# Designing a minibinder against elongation factor P hydroxylase

The target is elongation factor P hydroxylase from Gammaproteobacteria.

Target sequence: MTHQYPDIIDIFNQTFFESFNTKLELGADEPIYLPADEEIPHHRIVFARGFYASALHEIAHWCVAGPERRLLEDFGYWYEPDGRTESVQAEFEKVEIRPQAYEWIIATSAGFPFNVSCDNLHGDFEPDRLAFMNKVHSEVMGIFEAGLPPRVKMLSEALRSFYDVEPLCTSQFIVK

Starting binder sequence: GLTPLEKDKILREKGKELMKKYLAKFKAAGGDEAAKEAVVEEAAKEILAVIVEYADDPEMIAYYREDLKPLVKLFFLINQ

Folding the sequences together gives this model.
Amino acid sequence: MTHQYPDIIDIFNQTFFESFNTKLELGADEPIYLPADEEIPHHRIVFARGFYASALHEIAHWCVAGPERRLLEDFGYWYEPDGRTESVQAEFEKVEIRPQAYEWIIATSAGFPFNVSCDNLHGDFEPDRLAFMNKVHSEVMGIFEAGLPPRVKMLSEALRSFYDVEPLCTSQFIVK
Amino acid sequence: GLTPLEKDKILREKGKELMKKYLAKFKAAGGDEAAKEAVVEEAAKEILAVIVEYADDPEMIAYYREDLKPLVKLFFLINQ
Repeated sequence: MTHQYPDIIDIFNQTFFESFNTKLELGADEPIYLPADEEIPHHRIVFARGFYASALHEIAHWCVAGPERRLLEDFGYWYEPDGRTESVQAEFEKVEIRPQAYEWIIATSAGFPFNVSCDNLHGDFEPDRLAFMNKVHSEVMGIFEAGLPPRVKMLSEALRSFYDVEPLCTSQFIVK
Repeated sequence: GLTPLEKDKILREKGKELMKKYLAKFKAAGGDEAAKEAVVEEAAKEILAVIVEYADDPEMIAYYREDLKPLVKLFFLINQ
């Protein structure tokens, strides 16, 4: 089965609209979380550029904290600077471990390949992708040991049902 | 009482105010790394208290109890 972003929109909305008053939708150039207001009385997760992976990434961040991106934007989170220094890159990687662990579980539930996102396009410092991948993998192992968080569990079950994916086990999560 | 929409609005406004306050303190610490870390710690504690008061999402609260501090530090490092 191919992975098309309208399917993830439908699956997400069927799973979470009634319970969390939240919908997933495609946006233009940048992702954003839009809280409910008087004009649109439900929350919106907006992913950019129509890529299936981009949708999973935004969903994973929502599953971790809900309004995480919104708080950062409200504080002048800003357009993420290209060419992060080594210390900024280190903090970026710390805050991305859990969302990317959730993303890996969600991607695996859909039968979709997962790759870590730790790029630094400046070119003067290259992140250690394998070290970061190992940290994300360790987080996945801890999540399976503690039990899937409720929103991740709900989405995993919906995705596996749609894509006919076998129940998840830790052996499916391989650092390459 | 407050509706979920009103709570979310207050959360965002109070969070913005606190982040602005503590970013100024972070910048004022200059090259004193221990003072900067103390500012991050204070900011995270106070912002978490607002989240606990106004958020209705237990998963969100649990996440921020563990991870808010590195998020605040990242924000301050980028904006100093």

All structures and effects on binding described here come from computational prediction, not from experiment.

## Step 1: L5E+E59D

L5E+E59D scores level with the starting design, which remains the template. The binder's Leu5, in helix 1, rests on the target's Ala36 and Asp37, while Glu59, in helix 3, lies against target Pro150 and forms a salt bridge with Arg151. Neither replacement keeps a steady contact, so these interactions seem to matter little at this stage.

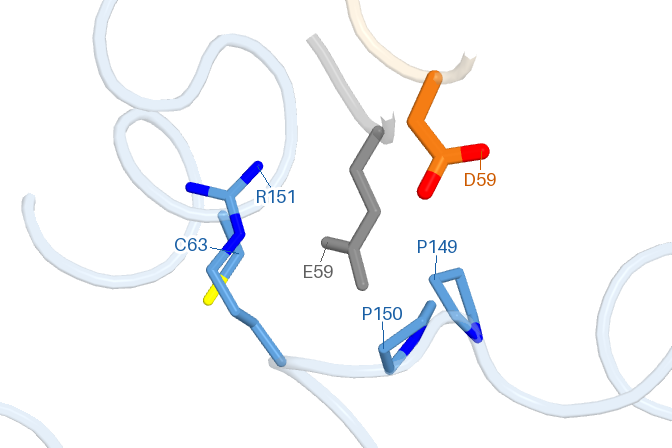
E59D near target Pro149, Pro150 and Arg151, with the old side chain gray, the new one orange and target residues blue. Each close-up shows one of several predicted models, with close polar atoms joined by dashes; a bond that most other predictions lack is treated as absent in the text.

## Step 2: E66K

E66K leaves predicted binding essentially unchanged and is not kept. In helix 3, a salt bridge to the target's Arg98 gives way to two neighboring positive charges. That should be unfavorable, and the contacts do not explain why it is tolerated.

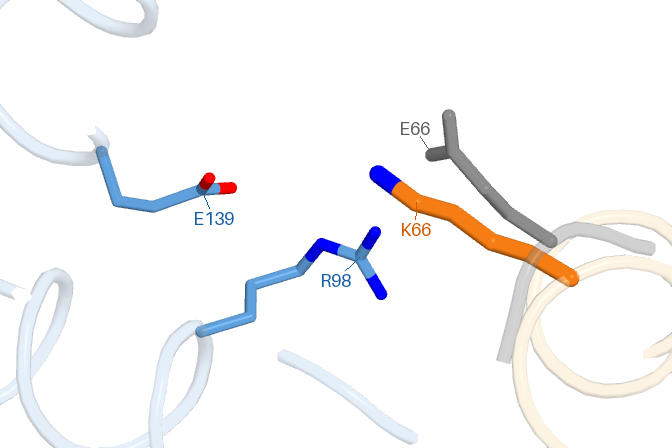
E66K with target Arg98 and Glu139.

## Step 3: L11A+F75M

L11A+F75M is predicted to improve binding and becomes the template. The binder's Leu11 has no steady partner, and alanine only grazes target Leu71. At binder position 75, phenylalanine lies against the target's Phe75, Gly76 and Tyr77, whereas methionine meets its Leu72 and Trp78. A flexible hydrophobic chain may fit better here, though either mutation could be responsible.

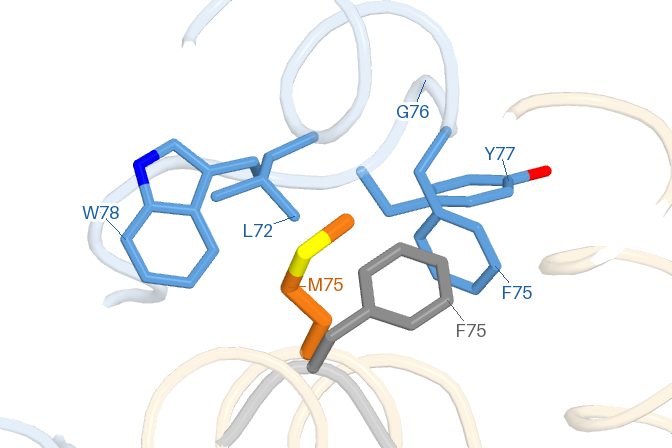
F75M among target Leu72, Phe75, Gly76, Tyr77 and Trp78.

## Step 4: R12D

R12D scores above the template and is carried forward. The binder's Arg12 pairs with target Asp74 but also presses against the positively charged target Arg70. Aspartate keeps the Arg70 contact without the repulsion, which probably explains the gain. Meanwhile, binder Lys16 takes over the bridge to Asp74, and binder Tyr64 gains a hydrogen bond to the backbone of target Ala65.

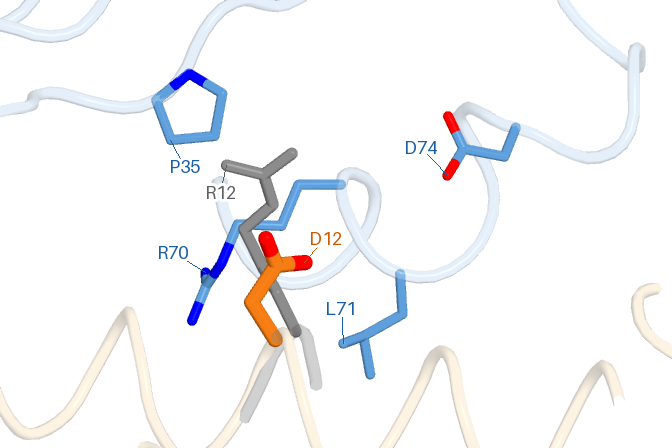
R12D with target Pro35, Arg70 and Asp74.

## Step 5: M60G+N79H

M60G+N79H is predicted to stabilize the complex greatly and joins the template. The binder's Met60 sits on target Ala65 and Gly66, whereas glycine only skims this area. Binder Asn79 bonds to the backbone of target Phe75, but histidine finds no steady partner.

The gains appear elsewhere: binder Glu59 now packs against target Arg151 and bonds to its backbone, and binder Asp12 forms a salt bridge with target Arg70. Removing the methionine may let helix 3 settle closer, although the two mutations come together.

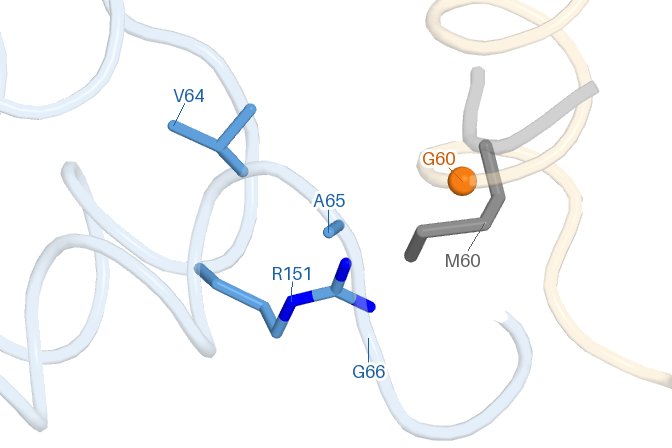
M60G beside target Val64, Ala65, Gly66 and Arg151.

## Step 6: A11F+V72H

With A11F+V72H the design is far less likely to bind, by the model, and the template stays. The binder's Ala11 and Val72 only brush the target's Leu71 and Leu72, respectively. Larger rings may crowd these sites or disturb the binder's fold, but the variant yields no reliable pose to inspect.

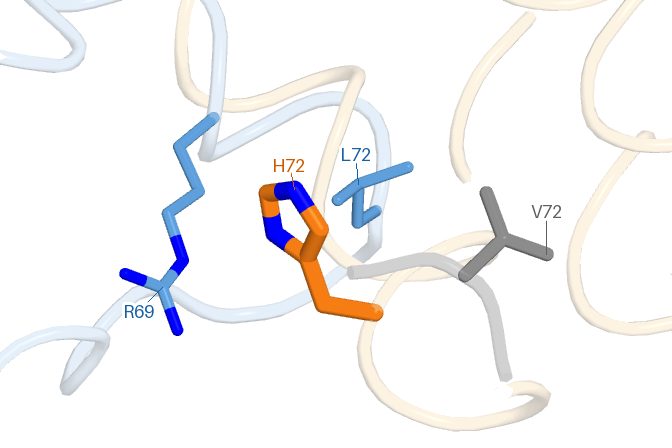
V72H, laid onto the template's pose, near target Arg69 and Leu72.

## Step 7: Y63H+Y64R

Y63H+Y64R scores far below the template and is dropped. The binder's Tyr63 covers target Val64, Ala65 and Arg98. Its neighbor Tyr64 packs against target Ala65 and Glu68 and hydrogen-bonds to the backbone of Ala65 and Arg69. Histidine holds no steady contact, arginine merely grazes Arg98, and the binder shifts, suggesting that the tyrosine pair anchors helix 3.

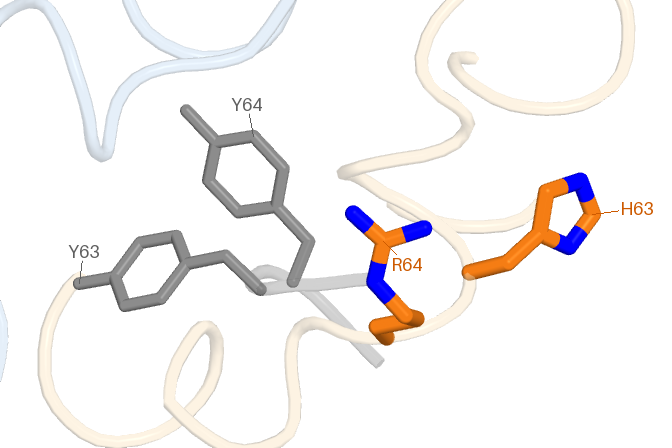
Y63H+Y64R, with the old binder laid onto the new pose and no target residue close enough to draw.

## Step 8: D57Y+Y63L

D57Y+Y63L is predicted to impair binding severely and is set aside. Tyrosine in the binder's loop cannot replace the salt bridge from Asp57 to target Arg151. Leu63 still reaches target Arg98 but leaves Val64 and Ala65. The pose moves, and binder Glu59 loses contacts with target Pro150 and Arg151. Either mutation could drive the loss.

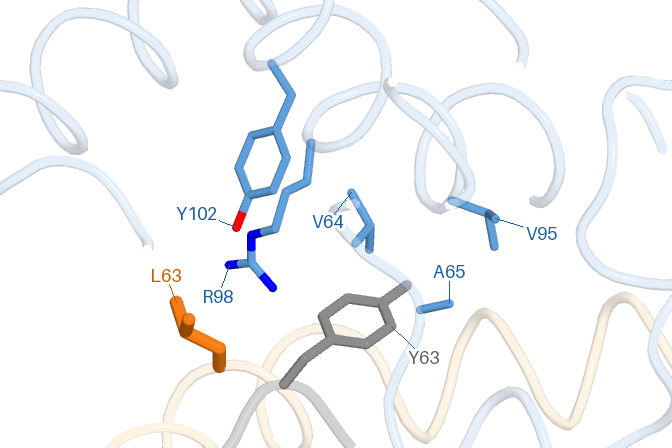
Y63L with target Val64, Ala65 and Arg98.

## Step 9: H79Q

H79Q scores on a par with the template and is not adopted. Near the binder's C-terminus, glutamine packs against target Phe75, where histidine has no steady contact. Histidine thus seems nonessential, hinting that M60G matters more in step 5.

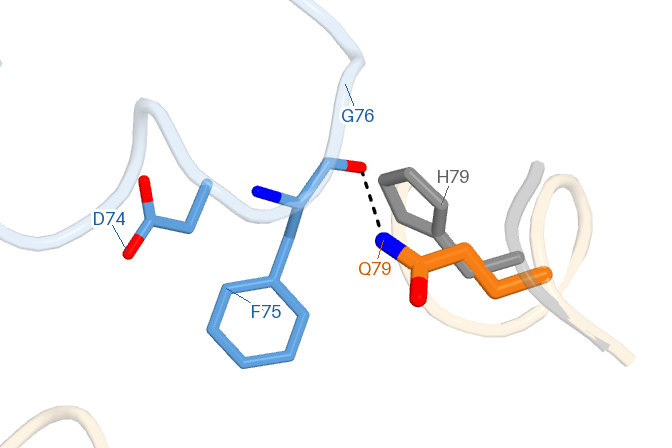
H79Q near target Asp74, Phe75 and Gly76.

## Step 10: D12Y+Y63E

D12Y+Y63E is predicted to destabilize the complex sharply, so the template stands. The binder's Tyr12 lies against target Asp74, giving up the aspartate's bridge to Arg70. Glu63 makes none of the old tyrosine's contacts, even though target Arg98 offers an opposite charge. The binder shifts, plausibly because helices 1 and 3 both lose a hold.

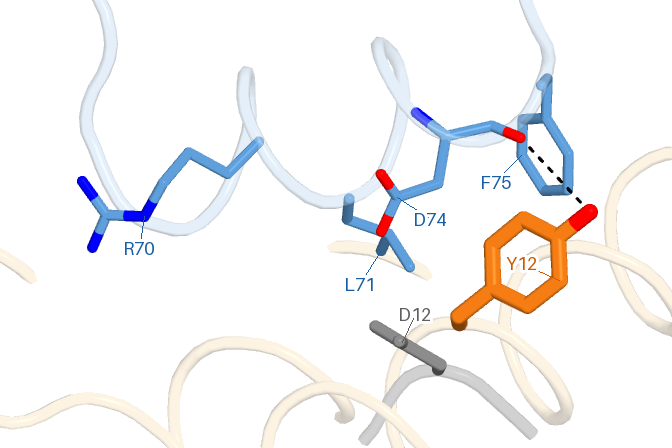
D12Y with target Arg70, Leu71, Asp74 and Phe75.

## Step 11: A55S+L71E

With A55S+L71E the design is about as likely to bind, by the model, and neither mutation is kept. In the binder's loop, serine retains alanine's packing on target Glu68 and adds a hydrogen bond. Binder Glu71 touches target Val95, as leucine does, and also Leu72. Binder Tyr64 loses its bond to target Ala65, so gains and losses may cancel.

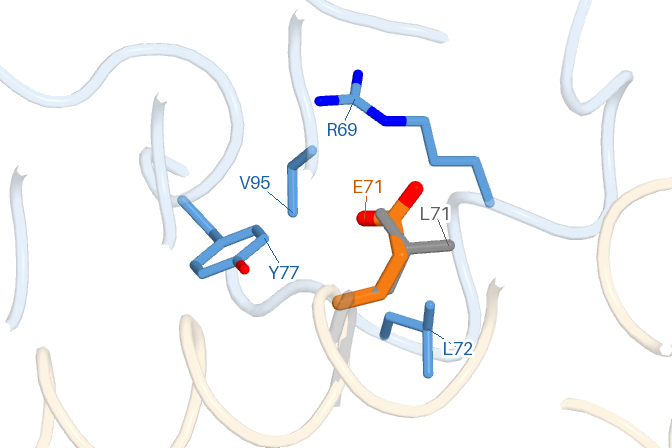
L71E with target Arg69, Leu72 and Val95.

## Step 12: Y63D+L74T

Y63D+L74T scores far below the template and is discarded. The binder's Leu74 nestles against target Glu91, Phe92 and Val95, while Tyr63 covers target Val64, Ala65 and Arg98. Shorter, more polar side chains presumably weaken both patches, though the model finds no convincing pose.

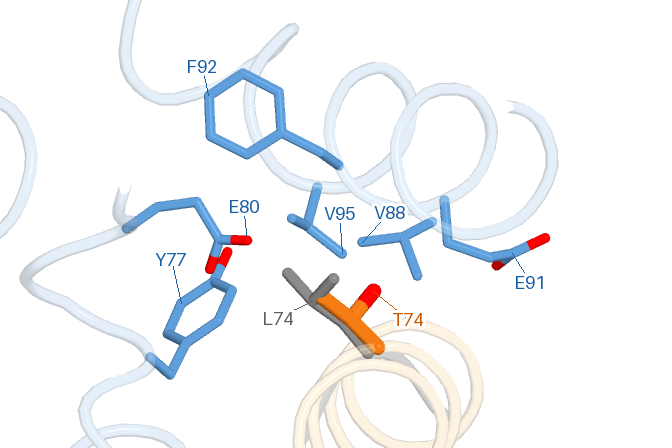
L74T, laid out with target Val88, Glu91, Phe92 and Val95.

## Step 13: K16N+E59I

K16N+E59I is predicted to impair binding heavily and is not retained. Binder position 16 touches the target only lightly with either side chain. Glu59, however, lies along target Pro149, Pro150 and Arg151, holding the arginine through a salt bridge and a backbone hydrogen bond. Isoleucine keeps only Pro150, making it the likelier cause.

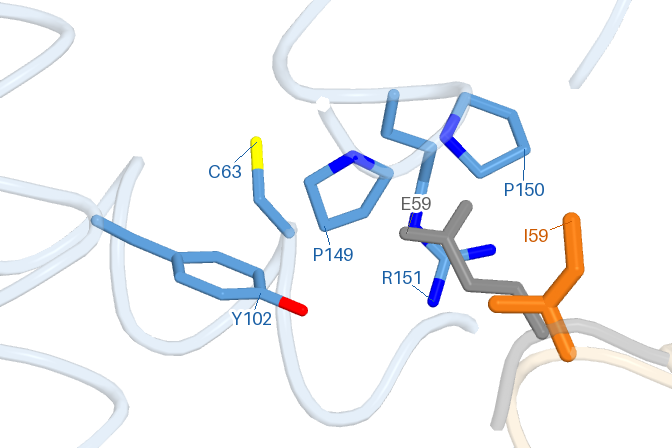
E59I with target Pro149, Pro150 and Arg151.

## Step 14: Y63A

Y63A makes the design less likely to bind, by the model, and the template keeps its tyrosine. Alanine scarcely reaches the target's Val64 and Arg98 and leaves Ala65. This single mutation shows that the tyrosine contributes, probably through the broad packing surface of its ring.

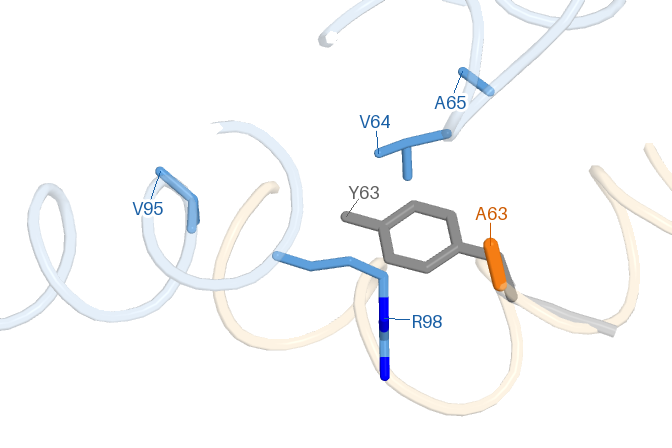
Y63A with target Val64, Ala65 and Arg98.

## Step 15: E59W+M75N

E59W+M75N is predicted to destabilize the complex strongly and is dropped. The binder's Trp59 packs on target Pro149 and Pro150 but abandons Arg151. Binder Asn75 trades methionine's packing on target Asp74 for hydrogen bonds to that residue and the backbone of Leu72. The new bonds apparently cannot offset what the pair loses.

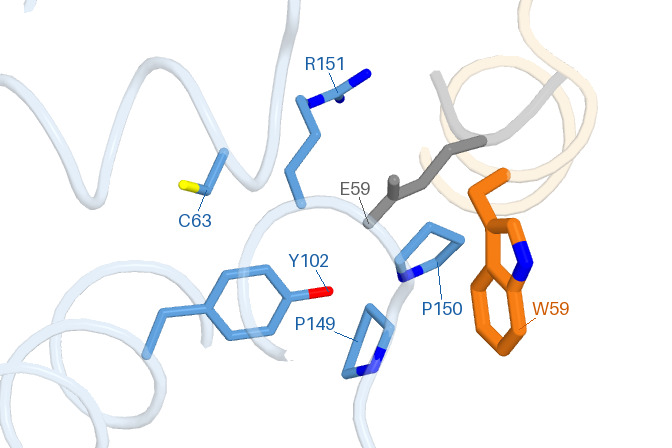
E59W with target Pro149, Pro150 and Arg151.

## Step 16: D8Y+Y64D

D8Y+Y64D scores well below the template, a large loss, and is rejected. No dependable pose emerges. The mutations remove binder Asp8's salt bridge to target Arg70 and the ring and hydroxyl of binder Tyr64. In the template's pose, Asp64 would also sit near target Glu68, a possible source of repulsion.

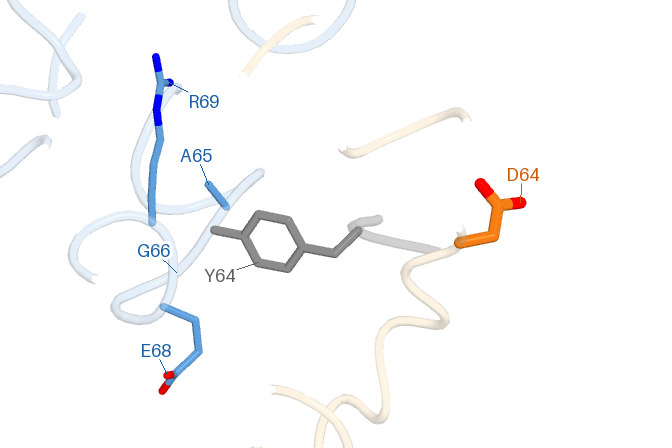
Y64D, laid onto the template's pose, with target Ala65, Glu68 and Arg69.

## Step 17: E59Q+L77F

E59Q+L77F is predicted to impair binding, so the template holds. The binder's Gln59 preserves glutamate's packing and backbone bond to target Arg151, and adds hydrogen bonds to target Tyr102 and the Cys63 backbone, but has no charge for the salt bridge. Binder Phe77 meets target Val88 and Glu91 just as leucine does. The missing charge or the added bulk could be to blame.

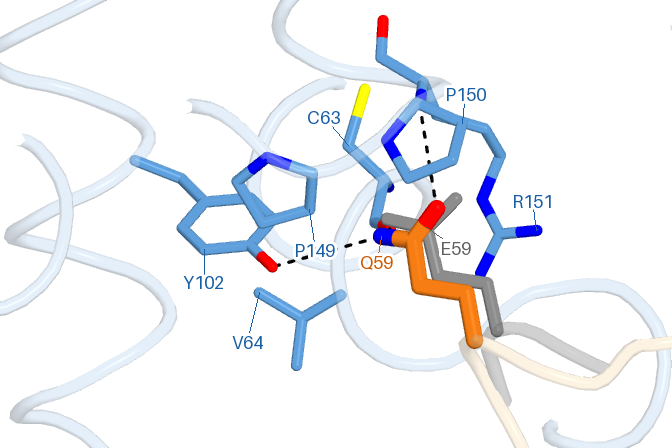
E59Q with target Cys63, Tyr102, Pro149, Pro150 and Arg151.

## Step 18: D8N+K16Q

D8N+K16Q has no clear effect on predicted binding and is not carried forward. The binder's Asn8 replaces the salt bridge to target Arg70 with a hydrogen bond and packing, while Gln16 gives up only glancing contacts with target Leu71 and Glu73. A neutral partner at position 8 seems sufficient, perhaps because binder Asp12 still supplies a negative charge.

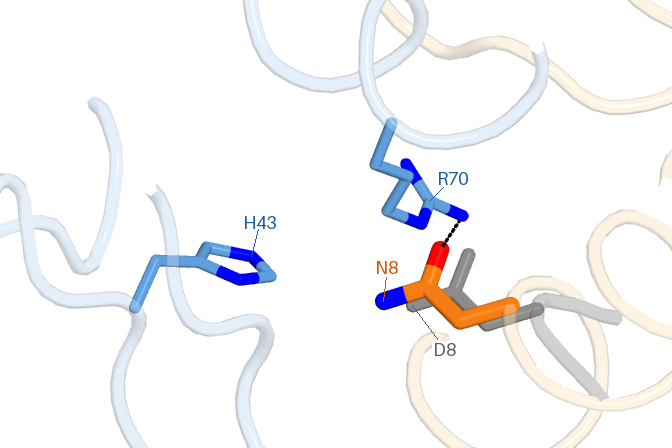
D8N with target His43 and Arg70.

## The final design

The best design is the template from step 5, carrying L11A+R12D+M60G+F75M+N79H. It scores far above the start, and its interface is predicted with confidence.

Final binder sequence: GLTPLEKDKIADEKGKELMKKYLAKFKAAGGDEAAKEAVVEEAAKEILAVIVEYADDPEGIAYYREDLKPLVKLMFLIHQ

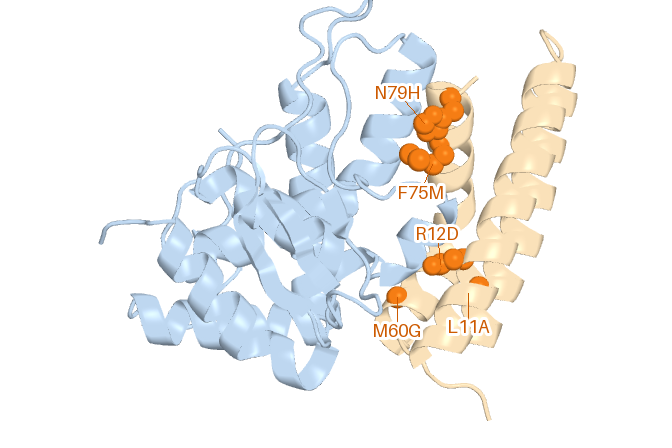
The final complex, with the target pale blue, the binder pale orange and side chains that differ from the start as orange spheres.

## What this target wants from a binder

The predictions favor an interface carried mainly by helix 3. Binder Tyr63 covers target Val64, Ala65 and Arg98, and Tyr64 adds packing and backbone hydrogen bonds beside it. Every variant lacking either ring scores lower, although only Tyr63 is tested alone. Further along, binder Leu74 and Leu77 supply aliphatic packing against the target helix bearing Val88, Glu91, Phe92 and Val95, and binder Lys73 pairs with Glu91.

Two target arginines favor acidic partners. Arg70 suits aspartate at binder position 12, supported by aspartate or asparagine at 8. Arg151 is held by binder Asp57 and Glu59. The latter seems dispensable in the starting design, but once glycine occupies position 60, every variant replacing it scores lower, always alongside a second mutation. Gly60 and Met75 belong to favorable pairs, while binder positions 55, 66, 71 and 79 tolerate the changes tried.

The predictions argue against a positive charge facing Arg70, against replacing the tyrosines, and against adding bulk at binder positions 11 and 72 together. They also suggest that extra hydrogen bonds are no sure substitute for lost packing or charge pairing.